The starting design is a 64-residue minibinder modelled against acyl-protein thioesterase 1 from Microbotryomycetes. Two of its helices and their connecting loop lie across a site made largely of target loops. The structures and the changes in binding described here are all computed, not measured.

Target sequence: MDPLIVKAPSEHTATIIFSHGLGDTAQGWLSAEQFSPHFPNLKWVLTNAPRREVTFAPGQKMTSWFDVRGLGGQPRDEDTEGMLASVEVIKQLVAAEERAGIPSERVVVGGFSQGGVISLLTGLTLEKQLAGILCLSGYLGLTHDNKINGLQQPISKTTPFFWGHGEADQMIKFDKAQRGHQRLLELGLSKLEWHAYPRMPHTLGQQETLDVVRWLQTVLA

Starting binder: MLKMIMKVVLRVLGGREVPGFPKLMVKVLEGVDEYKAENGIAEDEDVPEEIVEKIVKKVIKEMQ

Predicted complex (target, then binder):
């Protein structure tokens, strides 16, 4: 399914590619229009995950970037191929922006939940400088057997990352995100901004929205 | 219990797409928490599937 485009209000000079989570759609993130007054030169590319049957719920199709083999993101049974295939889809969207005249240094890659997972992996594995990586209520995949260490590109270490997570999140437990944050520090990231929100559930909260606006203003300055 | 709640949500949806699925899930989980509080059910204790289904249907209707 084609991405949903929210046009830049003025001259298009930067792009954010934003990916939804399990069971959601690009339309579910049209609230991104609330950011347009703050970012007149920013286009939003709201991606759509393919519909697929996920292992935890056989016989049911839903939008999913990779297979779900246990809720809460069970580490040892991760869908490595699905995660990397989705990362490749996002990398192709970055390349498309470049072909349209927007350098990768003016492209932010972000997402919520599963979309955050594939965004973190994109930022760690792309051989090009991005403006930043935005992870909202996601986790770091491919940590089992240090798979991510073998895939990491050195340029990722200076790419800005924003990671926000709610301490009240019942879909992706906070300690899983916290372990992922620690792992990014161990991978040598030098521009990692981390926010823990004490009462936020699995959502984009009001304070997090303000923090995202400020961070985006910085990385797109 | 999260696994059972998600399976009920998917069954009630019957393959329909739901823009804002995370908001749906949060509202469902809040409804389950409210039910537990009103009925003296512990946080780690399961709510019957029939009750979860009623909560899910109510939330979906309210979001339409």
């Amino acid at each position: 399914m084609d991405p949903l485009i929210v046009k830049a209000p003025s001259e298009h000079t930067a792009t954010i590619i934003f990916s939804h989570g399990l069971g959601d759609t690009a339309q579910g993130w049209l609230s991104a229009e609330q950011f347009s007054p703050h970012f007149p030169n920013l286009k939003w590319v709201l991606t759509n995950a393919p519909r697929r049957e996920v292992t935890f719920a056989p016989g049911q199709k839903m939008t999913s970037w990779f297979d779900v083999r246990g809720l809460g993101g069970q580490p040892r049974d991760e869908d490595t191929e699905g995660m990397l295939a989705s990362v490749e889809v996002i990398k192709q969207l970055v390349a498309a922006e470049e072909r349209a005249g927007i350098p990768s240094e003016r492209v932010v890659v972000g997402g919520f939940s599963q979309g955050g997972v594939i965004s973190l992996l994109t930022g760690l594995t792309l051989e090009k400088q991005l403006a930043g990586i935005l992870c909202l209520s996601g986790y770091l995949g491919l940590t089992h057997d240090n798979k991510i260490n073998g895939l990491q590109q050195p340029i990722s270490k200076t790419t800005p990352f924003f990671w926000g997570h709610g301490e009240a999140d019942q879909m992706i437990k906070f300690d899983k995100a916290q372990r992922g944050h620690q792992r990014l520090l161990e991978l040598g990231l030098s521009k990692l901004e981390w926010h823990a929100y004490p009462r936020m559930p699995h959502t984009l909260g009001q304070q997090e929205t303000l923090d995202v606006v400020r961070w985006l203003q910085t990385v797109l300055a | 219990m999260l696994k059972m709640i998600m399976k009920v949500v998917l069954r009630v949806l019957g393959g329909r797409e739901v823009p804002g699925f995370p908001k749906l899930m949060v509202k469902v989980l809040e409804g389950v928490d409210e039910y537990k509080a009103e009925n003296g059910i512990a946080e780690d204790e399961d709510v019957p599937e029939e009750i979860v289904e009623k909560i899910v249907k109510k939330v979906i209707k309210e979001m339409q």

The binder's first helix rests Leu2, Lys3, Met6 and Leu10 on a greasy patch formed by the target's Phe56, Met62, Leu71 and Met171. Its loop passes target Thr25 and Gln27, making backbone hydrogen bonds to Asp24 and Arg51. Its second helix runs from target Gly23 past Phe112 and His202 to Gln170.

## Mutant 1

The swaps are K3R, R11K, E17R and F21Y. Binder Lys3 touches target Leu71, Arg11 grazes Gln60, Glu17 meets Thr25, and Phe21 lies against Gly23 and Asp24. Introducing all four sharply lowers predicted affinity. The mutant cannot be placed reliably, so no contacts are available to tell the swaps apart.

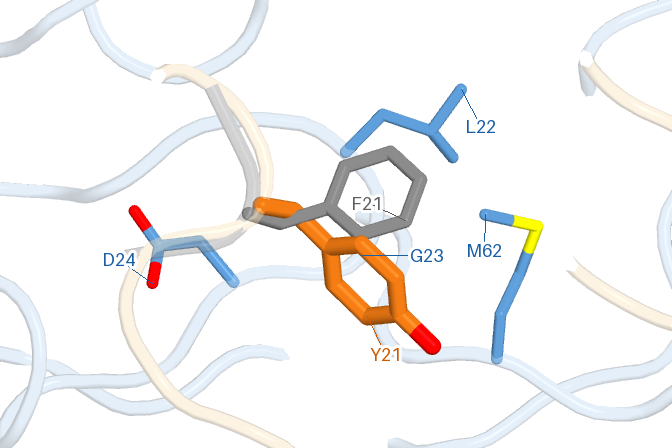
F21Y, overlaid on the earlier pose near target Gly23, Asp24 and Met62, with the old side chain gray, the new one orange and target residues blue. Here and below, any dashes link polar atoms that lie close in one sampled model; only those that persist from model to model count as bonds in the text.

## Mutant 2

Next come L10Y, P22S, V26I and L29S. Binder Leu10 touches target Phe56 and Met62, Pro22 meets Asp24 and Phe112, Val26 meets Pro201 and His202, and Leu29 meets Gln170. This mutant is probably far looser than the running best, and its position is uncertain. The two serines may remove needed nonpolar surface, though any of the swaps could contribute.

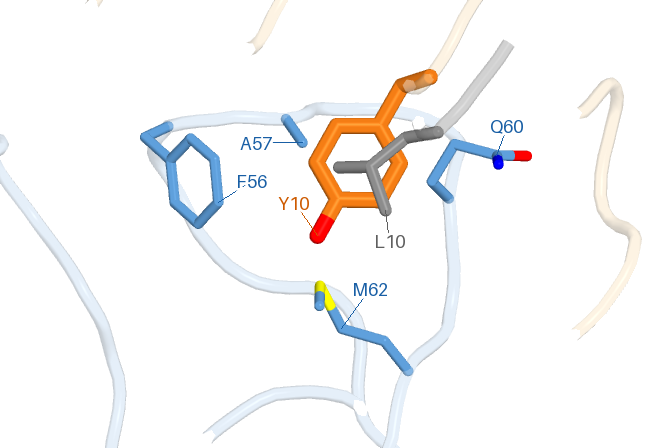
L10Y beside target Phe56 and Met62.

## Mutant 3

L29A shortens the second-helix leucine that rests on target Gln170. The change is predicted to hurt binding, and no dependable pose emerges. Alanine suits helices, so the likelier problem is that its methyl group cannot reach the surface leucine covers.

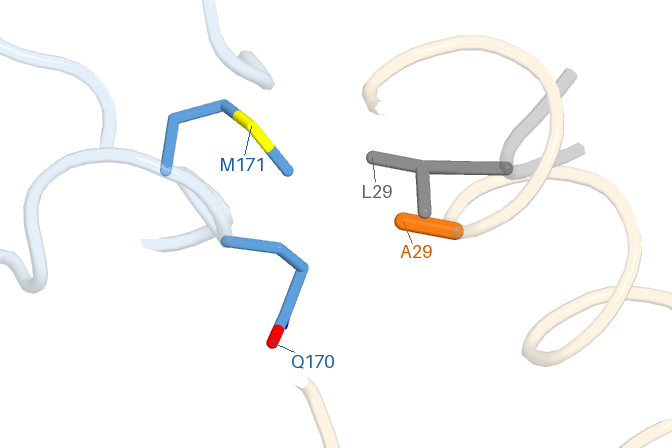
L29A near target Gln170 and Met171.

## Mutant 4

M6R replaces the first-helix methionine lying against target Phe56 and Leu71. The prediction is strongly affinity-reducing, with no trustworthy placement. Arginine probably carries a charge into a greasy pocket, where it would shed water without finding a partner.

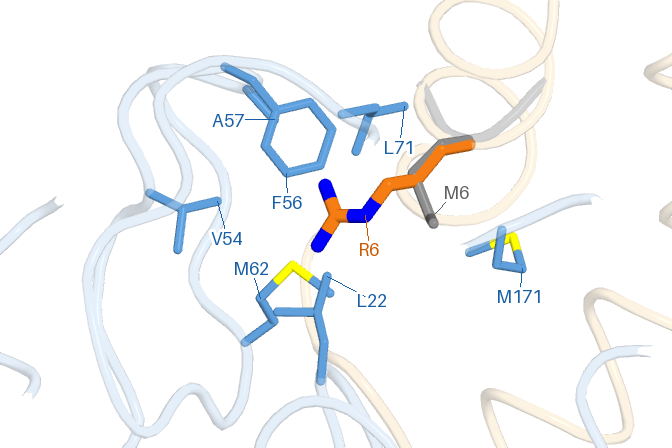
M6R, overlaid on the earlier pose among target Phe56, Leu71 and Met171.

## Mutant 5

G15Q and P22H arrive together. The backbone of binder Gly15 hydrogen-bonds to target Arg51, while Pro22 touches Asp24 and Phe112. Introducing the pair raises predicted affinity, making this the running best.

Gln15 also bonds to Arg51, and His22 reaches target Trp29, Phe112, His202 and Thr203. Binder Phe21 gains Met62 but loses its backbone bond to Asp24. Histidine's flat, polar ring plausibly suits this partly aromatic recess, although neither swap is tested alone.

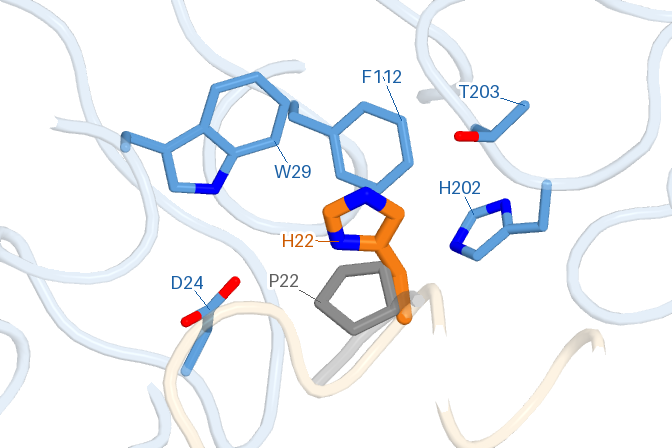
P22H among target Asp24, Trp29, Phe112 and His202.

## Mutant 6

F21Y now appears alone, at a ring touching target Gly23, Asp24 and Met62. The mutant is probably looser than the running best. Tyr21 keeps Gly23 and Asp24 but loses Met62, suggesting that the added hydroxyl fits poorly in this snug, nonpolar spot.

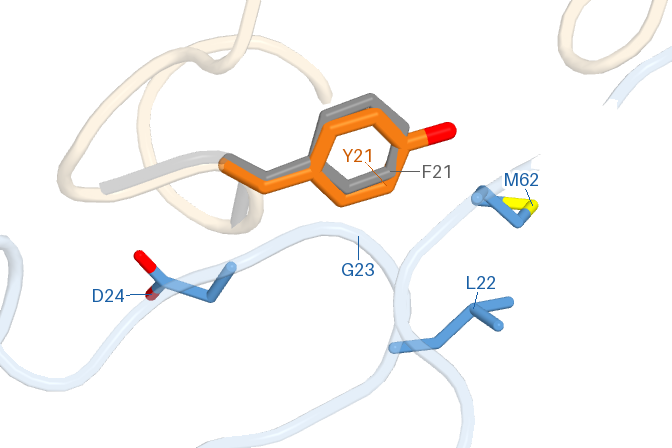
F21Y beside target Gly23, Asp24 and Met62.

## Mutant 7

G20K adds a side chain to a loop glycine whose backbone bonds to target Asp24. The change is predicted to help binding and is carried forward.

Lys20 lies against target Gly28. The backbone of binder Pro19 now bonds to that of target Thr25, and the backbones of Phe21 and His22 bond to Asp24, while Gln15 loses its bond to Arg51. The benefit may come from a better-seated loop more than from lysine's charge.

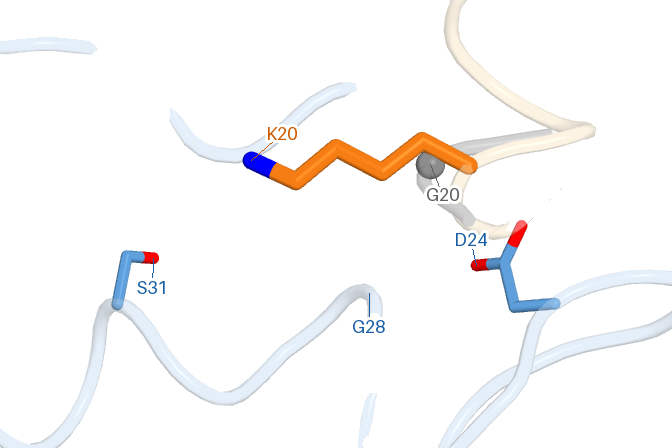
G20K near target Asp24, Gly28 and Ser31.

## Mutant 8

L2Y alters the first-helix leucine touching target Leu71 and Met171. Modelling marks it as strongly affinity-reducing. Tyr2 keeps only Leu71, binder Met6 also loses Met171, and the loop's contacts with target Thr25 weaken. The bulky ring seems to lever the binder out of its seat.

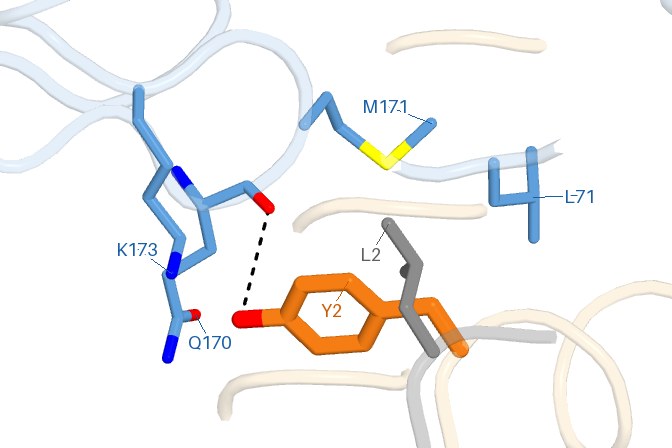
L2Y near target Leu71 and Met171.

## Mutant 9

V18S changes a loop valine that only brushes target Gly23, Asp24 and Thr25. Introducing it leaves predicted affinity about the same, and the running best stands. Ser18 still skims Gly23 and Asp24, so this position probably contributes little to the interface.

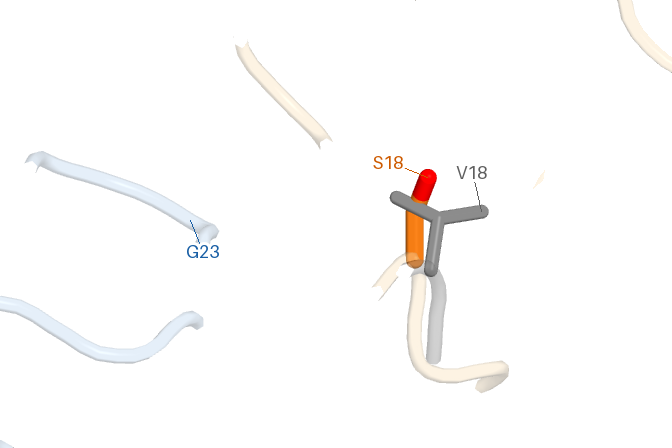
V18S beside target Gly23.

## Mutant 10

This mutant combines L10F, E17S, P19L and H22Y. Binder Leu10 touches target Phe56, Gln60 and Met62; Glu17 and Pro19 engage Thr25; and His22 hydrogen-bonds to Asp24 from its recess. The result is probably far looser than the running best.

Phe10 adds target Ala57 and Leu19 finds Gln27 and Gly28, but Ser17 and Leu19 let go of Thr25. Tyr22 stays in the recess without bonding to Asp24. The lost polar anchors may outweigh the added packing.

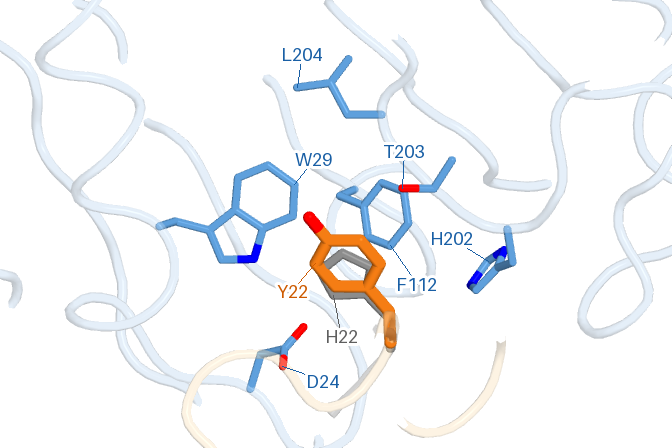
H22Y among target Asp24, Trp29, Phe112 and His202.

## Mutant 11

L10E and G14V change the leucine over target Phe56, Gln60 and Met62, and a loop glycine that skims Gln60. Together they are predicted to hurt binding badly, leaving the pose unresolved. Glutamate may dislike the greasy patch, or valine may strain a turn that needs glycine's flexibility.

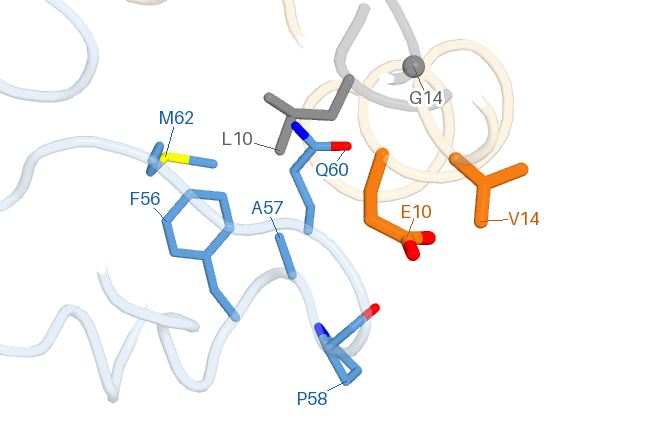
L10E and G14V near target Phe56, Gln60 and Met62.

## Mutant 12

K20N and M25F replace the binder residues touching target Gly28 and Met171, respectively. The computed effect is strongly affinity-reducing.

Asn20 bonds to target Asp24 and Phe25 keeps Met171, but the whole binder shifts: Leu2 leaves Leu71, Met6 leaves Met171 and Leu10 leaves Met62. New hydrogen bonds apparently cannot make up for unseating the first helix, and which swap moves it is unclear.

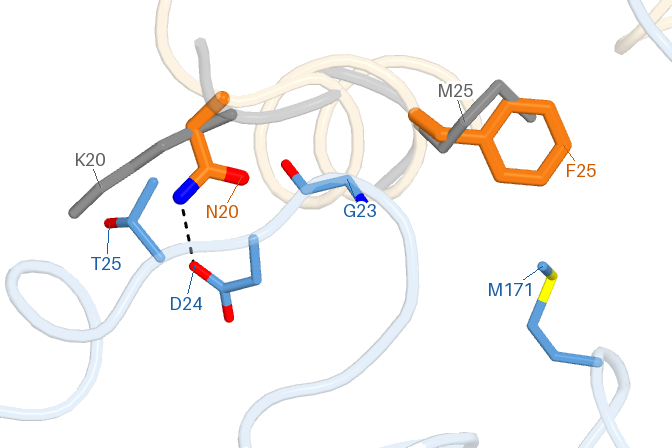
K20N and M25F near target Asp24 and Met171, with the old binder overlaid on the new pose.

## Mutant 13

Here the swaps are K3E, Q15G, E17Q and L29I. Binder Lys3 touches target Leu71, Gln15 grazes Arg51, Glu17 meets Thr25, and Leu29 covers Gln170 and Met171. Introducing them raises predicted affinity, and all four are carried forward.

Glu3 adds a hydrogen bond to the backbone of Leu71, the restored Gly15 regains its backbone bond to Arg51, and Gln17 and Ile29 keep the existing contacts. Binder Lys7 now touches target Phe56 and Ala57, bonding to the Phe56 backbone. Polar bonds around the rim of the greasy patch could explain the gain, but no single swap can claim it.

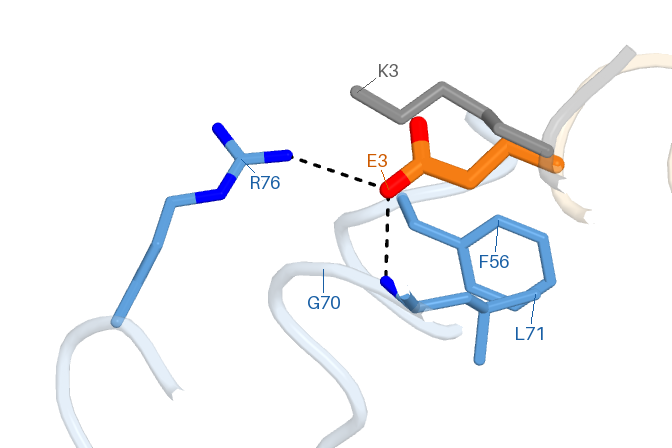
K3E near target Phe56, Gly70, Leu71 and Arg76.

## Mutant 14

The swaps are L10D, Q17G, F21W and M25I. Binder Leu10 touches target Gln60 and Met62, Gln17 meets Thr25, Phe21 engages Gly23, Asp24 and Met62, and Met25 meets Met171. This mutant is probably far looser than the running best and cannot be positioned with confidence. A buried aspartate and an oversized tryptophan are both plausible causes.

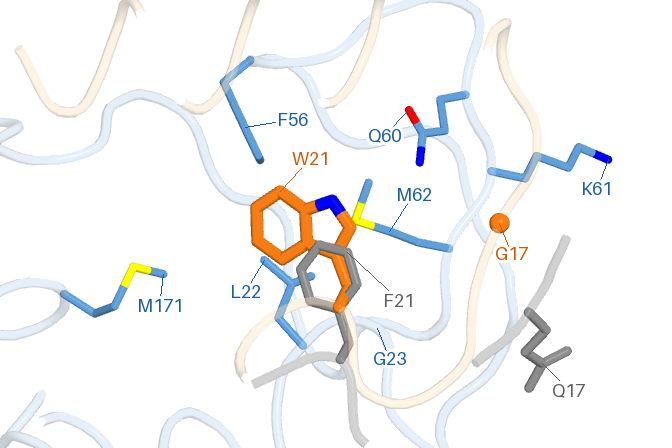
F21W and Q17G near target Gly23, Phe56 and Met62.

## Mutant 15

A37E changes a second-helix alanine with no lasting hold on the target. The change is predicted to be roughly neutral and is not kept. Glu37 also stays clear of the target, presumably facing water.

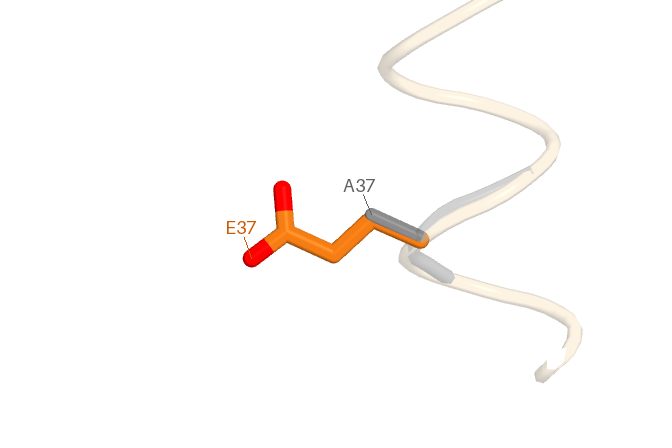
A37E, with no target residue close enough to draw.

## Mutant 16

L10K, Q17Y, P19Y and V26S come together. Binder Leu10 touches target Gln60 and Met62, Gln17 and Pro19 engage Thr25, and Val26 rests on Pro201 and His202. The prediction is strongly affinity-reducing, and no reliable pose is found. Two nonpolar contacts turn polar while the loop takes on large rings, and either could be responsible.

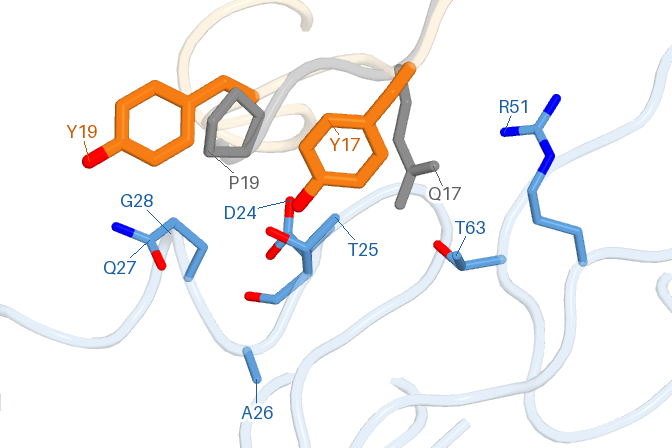
Q17Y and P19Y, overlaid on the earlier pose near target Thr25, Gln27 and Arg51.

## Mutant 17

I29L restores leucine at the binder position covering target Gln170 and Met171. Introducing it keeps predicted affinity about level, so the running best stands. Leu29 makes the same contacts, while binder Gln17 takes over the bond to target Arg51 from Gly15. The two similarly sized side chains seem interchangeable here, which suggests L29I contributed little to mutant 13.

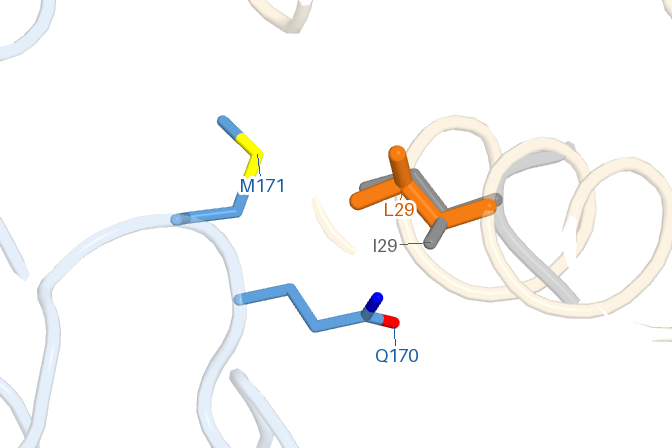
I29L beside target Gln170 and Met171.

## The resulting design

The best design overall is mutant 13, which differs from the start by K3E, E17Q, G20K, P22H and L29I. It is predicted to bind far better than the start, with a confidently modelled interface.

Final binder: MLEMIMKVVLRVLGGRQVPKFHKLMVKVIEGVDEYKAENGIAEDEDVPEEIVEKIVKKVIKEMQ

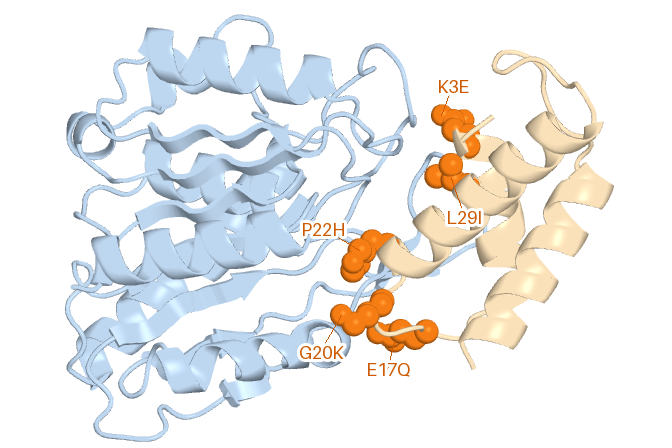
The final complex, with the target pale blue, the binder pale orange and side chains that differ from the start as orange spheres.

## What this target wants

The predictions favor medium-sized nonpolar side chains at binder positions 2, 6 and 10, covering the target's Phe56, Met62, Leu71 and Met171. Tyrosine at 2 and arginine at 6 each carry a large predicted cost. Every mutant replacing Leu10 also fares poorly, though always with other swaps present. At the rim, Glu3 and Lys7 supply hydrogen bonds to the target's backbone.

In the binder's loop, the models favor Lys20 over glycine, alongside backbone bonds from Gly15 to target Arg51 and from Pro19 to Thr25. In its second helix, they favor phenylalanine over tyrosine at 21, and a histidine at 22 that bonds to target Asp24 while touching Trp29, Phe112 and His202. Binder Met25 and Val26 extend the nonpolar face, though neither is varied alone, and position 29 takes leucine or isoleucine but appears to need more than alanine. Positions 18 and 37 tolerate the polar swaps tried.

Overall, the predictions argue against putting charge or bulky rings into the greasy patch, shrinking the nonpolar contacts, or giving up the hydrogen bonds to target Asp24 and Thr25.